# Nanobody design against an Arm DNA-binding domain-containing protein from Bacteroidaceae

Target sequence: MKTNRSTFSILFYPNTSKIKKSGACPIVGRITVDGKNTTFSTGLEIMPDDWDNQTGTAKGQSKESVTINKQIEKLRNEISSHYNNMVQ

Starting nanobody, numbered sequentially like the target: QVQLQESGGGLVQAGGSLRLSCAASGTIFFVIIMGWYRQAPGKERELVAGITLAGITKYADSVKGRFTISRDNAKNTVYLQMNSLKPEDTAVYYCAVSESDSDDLSEGYDYWGQGTQVTVSS

Structure prediction before any mutation:
Amino acid sequence: MKTNRSTFSILFYPNTSKIKKSGACPIVGRITVDGKNTTFSTGLEIMPDDWDNQTGTAKGQSKESVTINKQIEKLRNEISSHYNNMVQ
Amino acid sequence: QVQLQESGGGLVQAGGSLRLSCAASGTIFFVIIMGWYRQAPGKERELVAGITLAGITKYADSVKGRFTISRDNAKNTVYLQMNSLKPEDTAVYYCAVSESDSDDLSEGYDYWGQGTQVTVSS
């Protein structure tokens, strides 16, 4: 029996199928709600070796990594807020 | 089903400003792209501006520098600030959205509002 509960997750990852000549990959966000997902471009890119798959964030403390992580966190917060409003 | 409610249209003198809003409700999934189209009598509908979830924008050449699109992702709402309005901006303005991303913000919209009239008098 299905209930009214909902599941929700957000994943960010470099899309290695779109690797550029520089070696950088675009960072994609994936939103999953109740098993249905969609992806969206973040407009950011990163070298795959600079990405931490366990945390879903850029490694290190460079200005580039800090900027990427701030923008990802902003998107995560905005999307989570919308989800919370949707399920009220 | 997604429902779109536009507001902010009306009659304004040339050189004036208006701010359009459109809230998306009824969605059980996320709105990824949002945009504004317009259609004047006897003309084809055209993209005015589009914006992605991440804030990437596209504008028609005729409105660049005068119009600004923005969105509030927490409220699932898109705005169009229209400054320096001209009589040629007179049209019905439509909010449009999709739950899927698009490579070109001039296409890929699945849900449409009923439109709001903007009239710019000389």

All structures here are computed, so every effect on binding is a prediction, not a measurement.

## Round 1: Phe30Tyr and Leu53Tyr

With Phe30Tyr in CDR1 and Leu53Tyr in CDR2, predicted binding deteriorates relative to the parent sequence. The binder's Phe30 lies against target Phe8, Ile31, Ile79, His82 and Tyr83. Tyr30 gains a hydrogen bond to the Ile79 backbone but leaves Phe8 and Tyr83, while Tyr53 keeps leucine's contacts with target Phe40 and Ile79. Framework hydrogen bonds also rearrange. Hydroxyl groups may suit this largely nonpolar surface poorly, and neither substitution is kept.

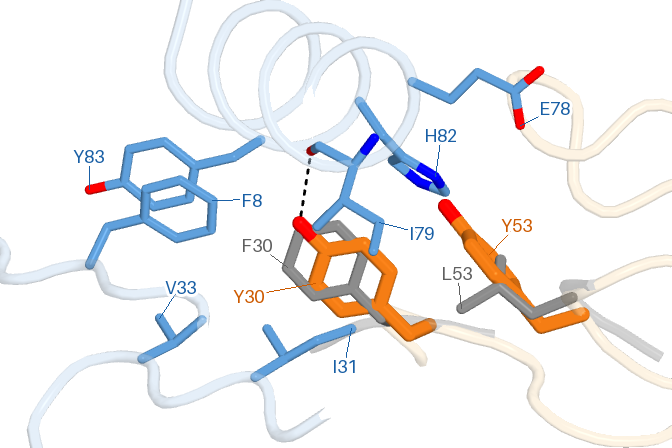
Phe30Tyr and Leu53Tyr near target Phe8, Ile31, Ile79 and His82, with old side chains gray, new ones orange and target residues blue. Only one of the repeated predictions is pictured each time, with dashes for its possible hydrogen bonds; the discussion ignores those that don't recur across predictions.

## Round 2: Ala54Ser and Ser100Arg

The complex bearing Ala54Ser and Ser100Arg is likely no different in stability from the parent's. In CDR2, Ser54 keeps alanine's contact with target Thr42, reaches Leu75 and hydrogen-bonds to the Ser41 backbone. In CDR3, Arg100 only grazes target Thr38, as serine does. The new bond may merely repay the cost of stripping water from the hydroxyl. The parent stays.

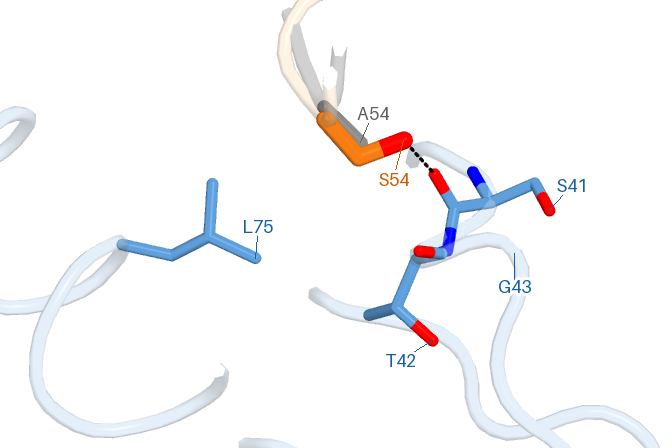
Ala54Ser beside target Ser41, Thr42, Gly43 and Leu75.

## Round 3: Phe29Leu and Glu99Asp

Modeling Phe29Leu with Glu99Asp suggests unchanged binding. In CDR1, Phe29 covers target Val33, Lys36, Asn37 and Thr38; Leu29 keeps only Val33 of these, but adds Met86 and a backbone hydrogen bond to His82. In CDR3, Asp99 loses the backbone hydrogen bond that Glu99 makes with target Thr38. Gains and losses may cancel, and the pair is set aside.

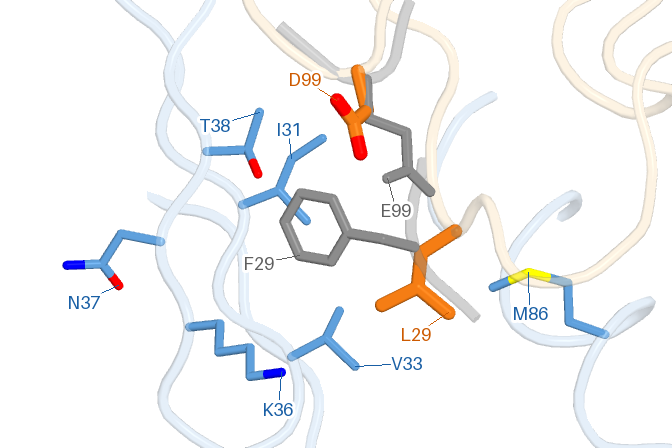
Phe29Leu and Glu99Asp near target Val33, Lys36, Thr38 and Met86.

## Round 4: Gly55Ser

With Gly55Ser, predicted binding persists unchanged. Neither residue makes lasting contact with the target from this CDR2 position, so the added hydroxyl has no evident partner. Gly55 remains.

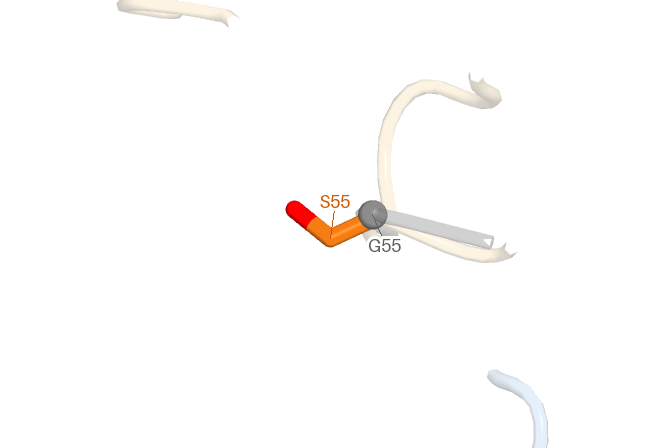
Gly55Ser, with no target residue close enough to be drawn.

## Round 5: Phe30Tyr and Leu53Arg

The complex bearing Phe30Tyr and Leu53Arg is likely far looser than the parent's. The variant cannot be placed reliably on the target, so its contacts are unknown. It differs from the round 1 variant only in having arginine at position 53, which suggests that a charge facing target Phe40 and Ile79 costs more than a tyrosine does. Both substitutions are discarded.

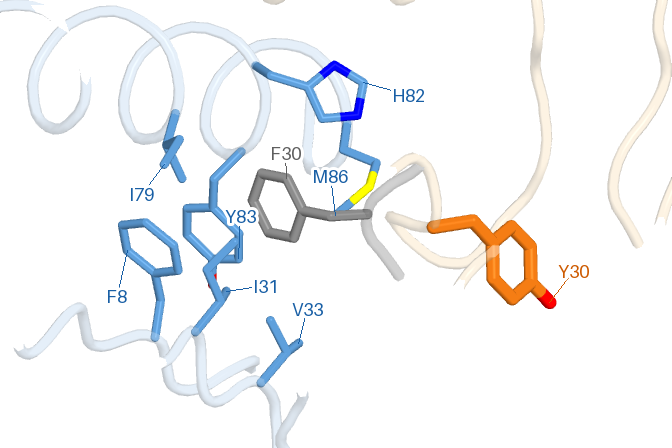
Phe30Tyr, overlaid on the parent's pose, near target Phe8, Ile31, Ile79 and Tyr83.

## Round 6: Ile28Tyr, Leu53Gly, Ser100Asn and Asp101Leu

Modeling Ile28Tyr, Leu53Gly, Ser100Asn and Asp101Leu together suggests much poorer binding, with no dependable placement. The binder's Ile28 and Ser100 are peripheral. Glycine, however, removes the side chain that meets target Phe40 and Ile79, and leucine cannot reproduce the hydrogen bond from Asp101 in CDR3 to the target's Ser41 backbone. Either loss could matter, and the parent is retained.

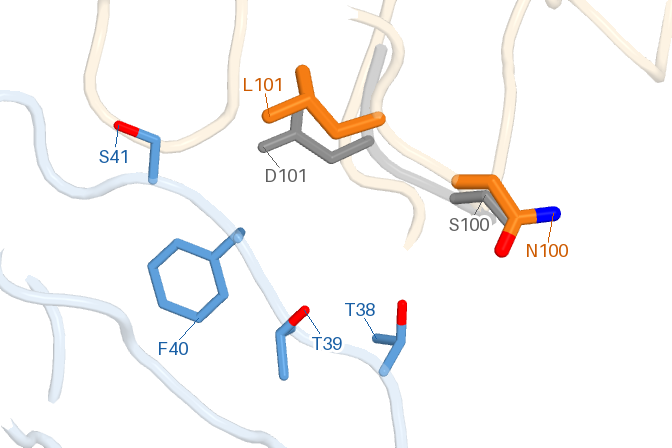
Asp101Leu and Ser100Asn, overlaid on the parent's pose, beside target Thr38 through Ser41.

## Round 7: Ile32Leu

With Ile32Leu, predicted binding holds steady. Both isomers rest against target Thr38 from CDR1, so this contact appears indifferent to where the side chain branches. Ile32 stays.

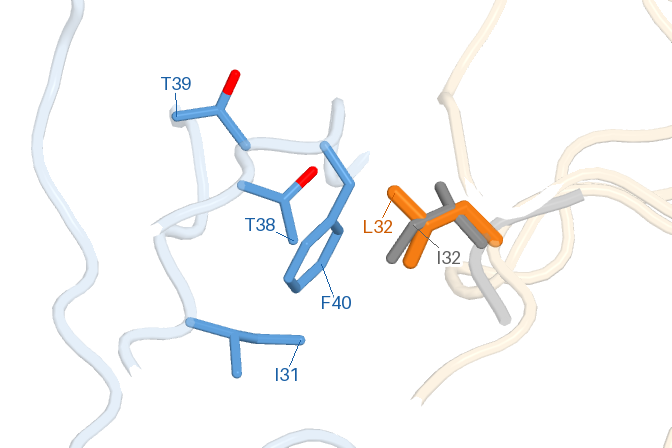
Ile32Leu near target Ile31, Thr38, Thr39 and Phe40.

## Round 8: Ile56Leu

The complex bearing Ile56Leu is likely about as tight as the parent's. In CDR2, Ile56 brushes target Ser41 and Gly43, whereas Leu56 settles against Gly43 in a target loop. The binder's Phe30 also reaches target Met86. These small additions bring no clear advantage, and leucine is not adopted.

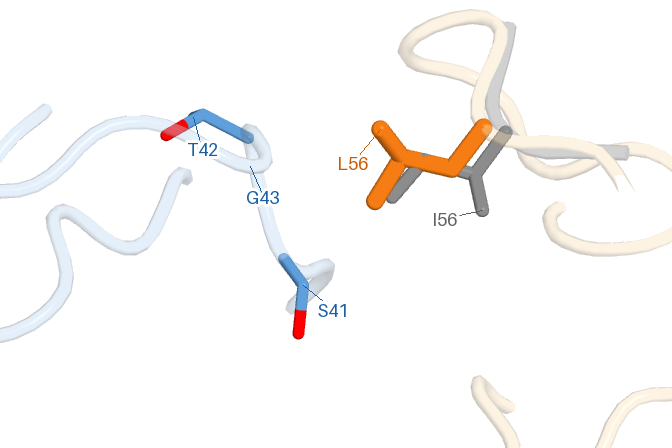
Ile56Leu beside target Ser41, Thr42 and Gly43.

## Round 9: Leu53Met and Asp101Tyr

Modeling Leu53Met with Asp101Tyr suggests far poorer binding, and no trustworthy arrangement emerges. Methionine remains nonpolar but is more flexible than the leucine facing target Phe40 and Ile79. Tyrosine replaces the short carboxylate bonded to the target's Ser41 backbone with a bulky ring. Their effects cannot be separated, and both are dropped.

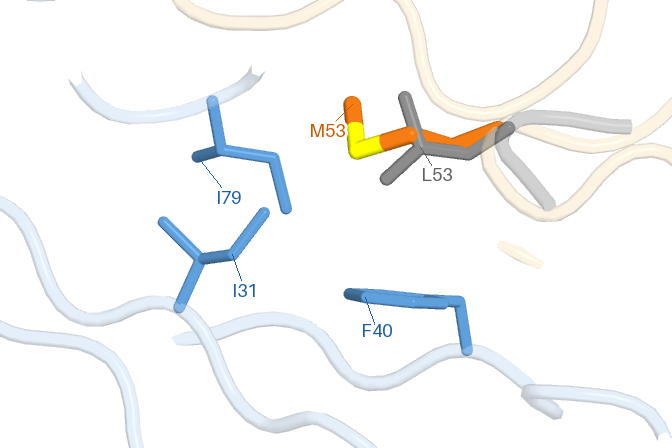
Leu53Met near target Ile31, Phe40 and Ile79.

## Round 10: Ile28Arg and Leu53Lys

With Ile28Arg and Leu53Lys, predicted binding deteriorates sharply, and the binder's position becomes uncertain. Its Ile28 only skims target Val33 and Met86, whereas Leu53 sits against Phe40 and Ile79. A charge on that nonpolar patch is the more plausible cause, as in round 5, although Arg28 may contribute. The parent stays.

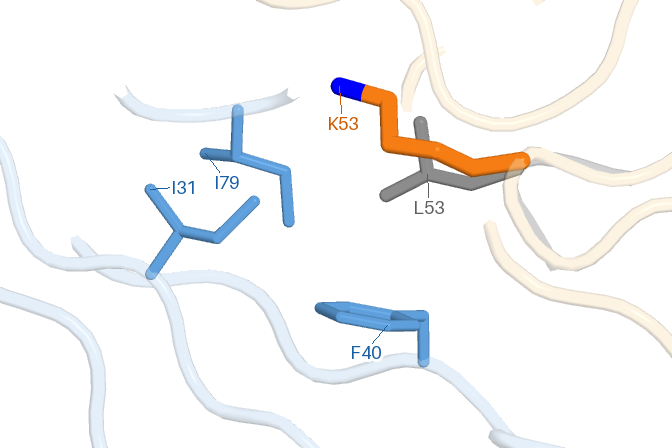
Leu53Lys, overlaid on the parent's pose, near target Ile31, Phe40 and Ile79.

## Round 11: Thr27Trp and Ile28Trp

The complex bearing Thr27Trp and Ile28Trp is likely no tighter or looser than the parent's. The original CDR1 residues hardly reach the target. Trp27 now lies on target Met86 and Trp28 on Val33 and Lys36, while the binder's Phe29 loses Val33. Extra bulk at this rim seems to redistribute contact without net benefit, and it is not carried forward.

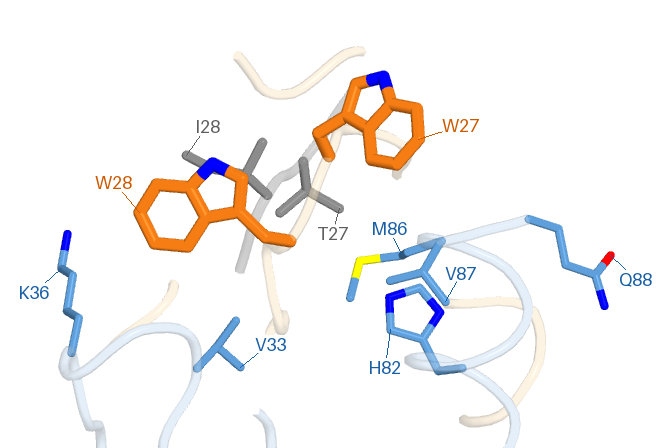
Thr27Trp and Ile28Trp near target Val33, Lys36, His82 and Met86.

## Round 12: Asp101Asn

Modeling Asp101Asn suggests poorer binding. Asn101 still touches target Phe40 and adds Thr39, but the hydrogen bond to the Ser41 backbone disappears, as does the bond between binder Ala74 and target Asn85. New packing elsewhere does not compensate. Because the two side chains are similar in size, this single substitution points to the carboxylate, a strong hydrogen-bond acceptor, as the useful feature. Asp101 is kept.

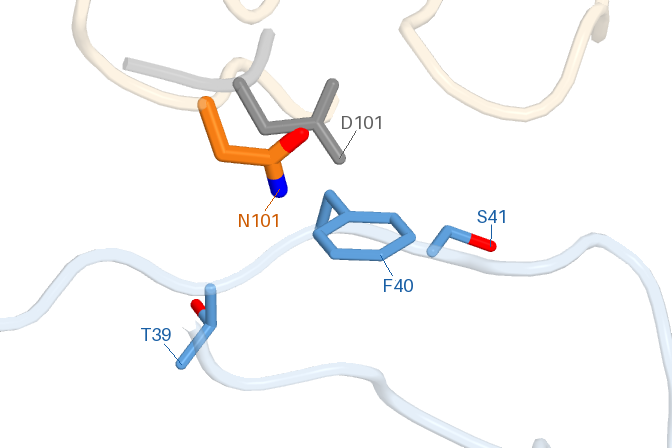
Asp101Asn beside target Thr39, Phe40 and Ser41.

## Round 13: Ser100Tyr and Asp101Leu

With Ser100Tyr and Asp101Leu, predicted binding falls steeply, and no reliable complex is obtained. The binder's Ser100 has only marginal contact with target Thr38, while Leu101 has no polar side chain to offer the Ser41 backbone. Round 12 makes the loss of aspartate the likelier cause, though tyrosine's bulk is not excluded. Neither is retained.

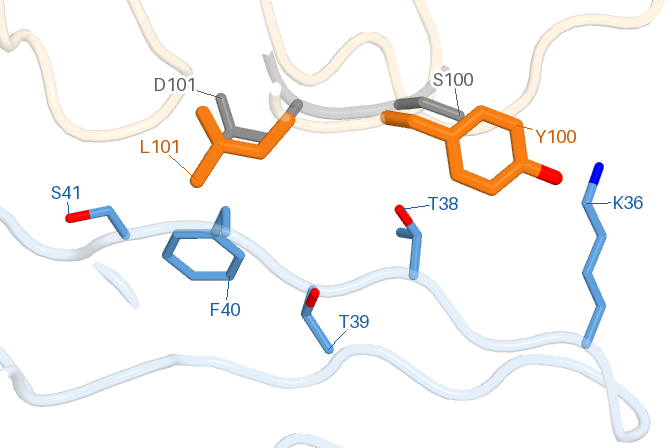
Ser100Tyr and Asp101Leu, overlaid on the parent's pose, near target Lys36, Thr38, Phe40 and Ser41.

## Round 14: Leu53Ile and Ile56Asn

The complex bearing Leu53Ile and Ile56Asn is likely tighter than the parent's. Ile53 preserves the nonpolar contact with target Phe40 and Ile79, and Asn56 turns a glancing contact into a hydrogen bond with the Ser41 backbone. The binder's Ala54 also reaches Phe40, although Ala74 loses its bond to target Asn85. Either substitution could supply the gain, and the pair enters the new parent sequence.

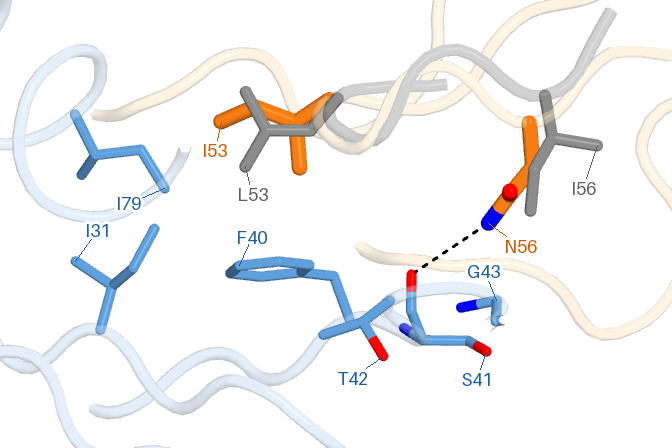
Leu53Ile and Ile56Asn near target Phe40, Ser41, Gly43 and Ile79.

## Round 15: Thr52Asn

Modeling Thr52Asn suggests better binding. In CDR2, Thr52 scarcely meets target Ser41, but the longer amide of Asn52 hydrogen-bonds to its backbone. The binder's Phe29 gains contacts with target His82, Tyr83 and Met86, while its Ile32 and Asn76 lose some packing. The gain belongs to this one substitution and plausibly comes from engaging the target strand's backbone. Asn52 joins the parent sequence.

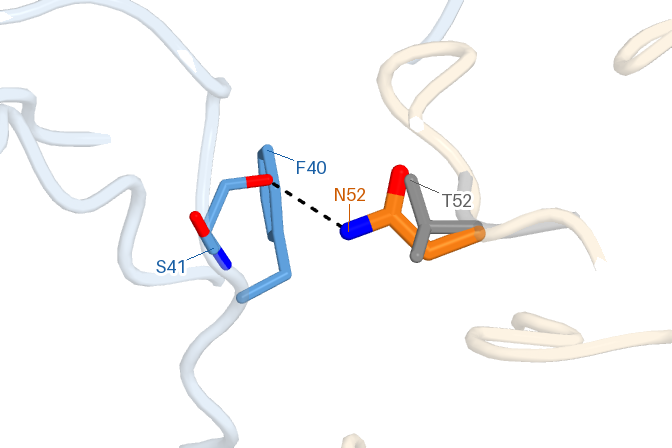
Thr52Asn beside target Phe40 and Ser41.

## Round 16: Ile32Val and Ala54Met

With Ile32Val and Ala54Met, predicted binding deteriorates greatly. Val32 trades target Thr38 for Phe40, and Met54 meets the same Phe40, Thr42 and Leu75 as alanine. Hydrogen bonds from binder Asn56 to target Ser41 and from binder Asn73 to target His82 are lost. Methionine may crowd CDR2 away from the strand, but the contacts do not fully explain so large an effect. The parent is retained.

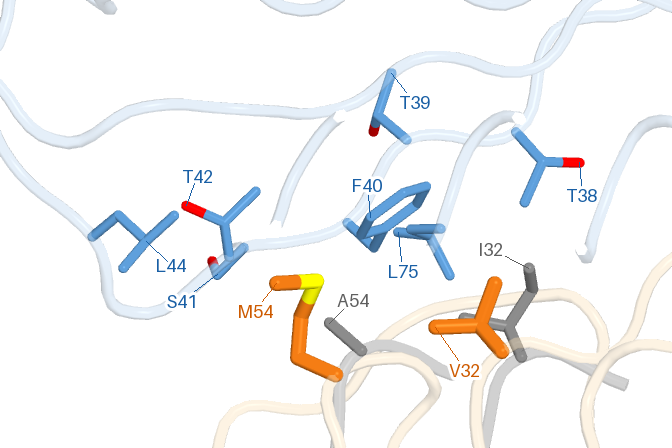
Ile32Val and Ala54Met near target Thr38, Phe40, Thr42 and Leu75.

## Round 17: Phe30Leu, Asn52Thr, Ile53Leu and Asn56Gly

The complex bearing Phe30Leu, Asn52Thr, Ile53Leu and Asn56Gly is likely looser than the parent's. Leu30 keeps target Ile79 and His82 but no longer reaches Phe8, Ile31, Val33 or Tyr83. Thr52 and Gly56 give up their predecessors' bonds to the target's Ser41 backbone, while Leu53 touches the same residues as isoleucine. Lost packing and lost hydrogen bonds may both contribute, and the set is rejected.

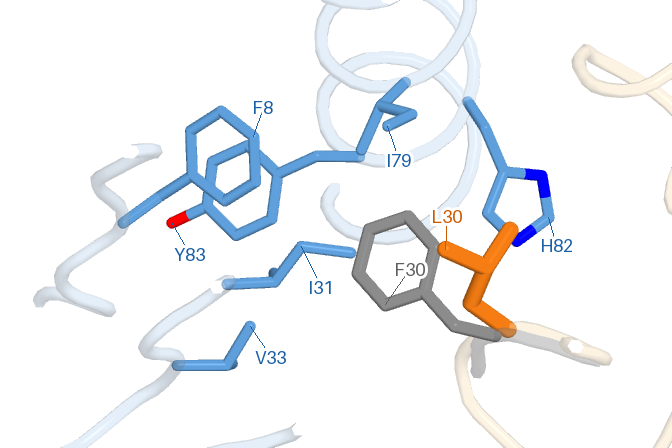
Phe30Leu near target Phe8, Ile31, Val33, Ile79, His82 and Tyr83.

## Round 18: Phe29His, Asn56Ile, Ser100Arg and Ser102Ala

Modeling Phe29His, Asn56Ile, Ser100Arg and Ser102Ala together suggests better binding. His29 gives up phenylalanine's packing and backbone bond, only brushing target His82 and Met86. Ile56 exchanges a hydrogen bond for packing along target Ser41, Thr42 and Gly43, perhaps affordable now that binder Asn52 bonds to Ser41. In CDR3, position 100 stays marginal and position 102 stays clear of the target. The contacts do not show which substitution helps, and all four are carried forward.

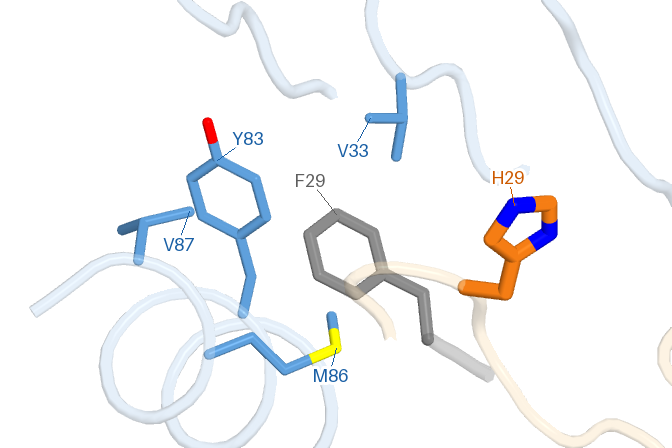
Phe29His near target Val33, Tyr83, Met86 and Val87.

## The resulting design

The round 18 variant is the best overall, with a confidently modeled interface and far better predicted binding than the starting nanobody. Its net substitutions are Phe29His, Thr52Asn, Leu53Ile, Ser100Arg and Ser102Ala.

Final sequence: QVQLQESGGGLVQAGGSLRLSCAASGTIHFVIIMGWYRQAPGKERELVAGINIAGITKYADSVKGRFTISRDNAKNTVYLQMNSLKPEDTAVYYCAVSERDADDLSEGYDYWGQGTQVTVSS

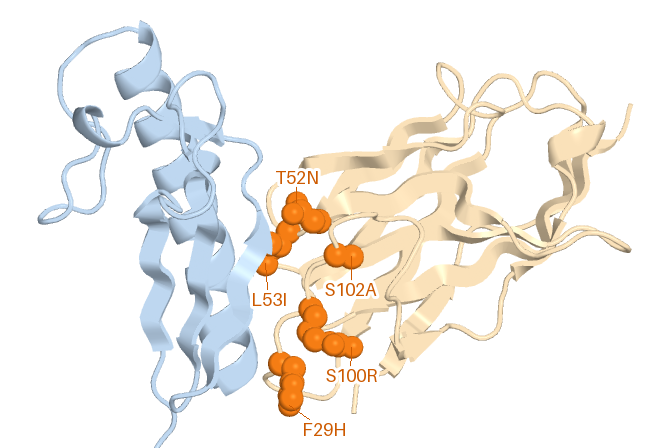
The final complex, with the target pale blue, the binder pale orange and side chains that differ from the start as orange spheres.

## What the target wants from a binder

The predictions favor nonpolar packing between the target's strands and helix, combined with hydrogen bonds to the backbone of its Ser41.

For packing, they favor phenylalanine at binder position 30, against target Phe8, Ile31, Val33, Ile79, His82, Tyr83 and Met86. Position 53 suits isoleucine or leucine against target Phe40 and Ile79, and position 54 suits a small residue. These preferences are inferred from combined substitutions. Binder Ile32 and Ile56 add packing along target Thr38 to Gly43, while framework Asn73 and Asn76 meet target Glu78 and His82.

For hydrogen bonding, the predictions favor Asn52 and Asp101, each supported by a single substitution. Even asparagine is predicted to weaken binding at position 101.

The changes to avoid are replacing Asp101 or Phe30, putting a positive charge or glycine at position 53, and possibly enlarging position 54. Binder positions 27, 28, 29, 55 and 100 accept at least some variation, but added contact alone, as with the rim tryptophans, brings no predicted gain.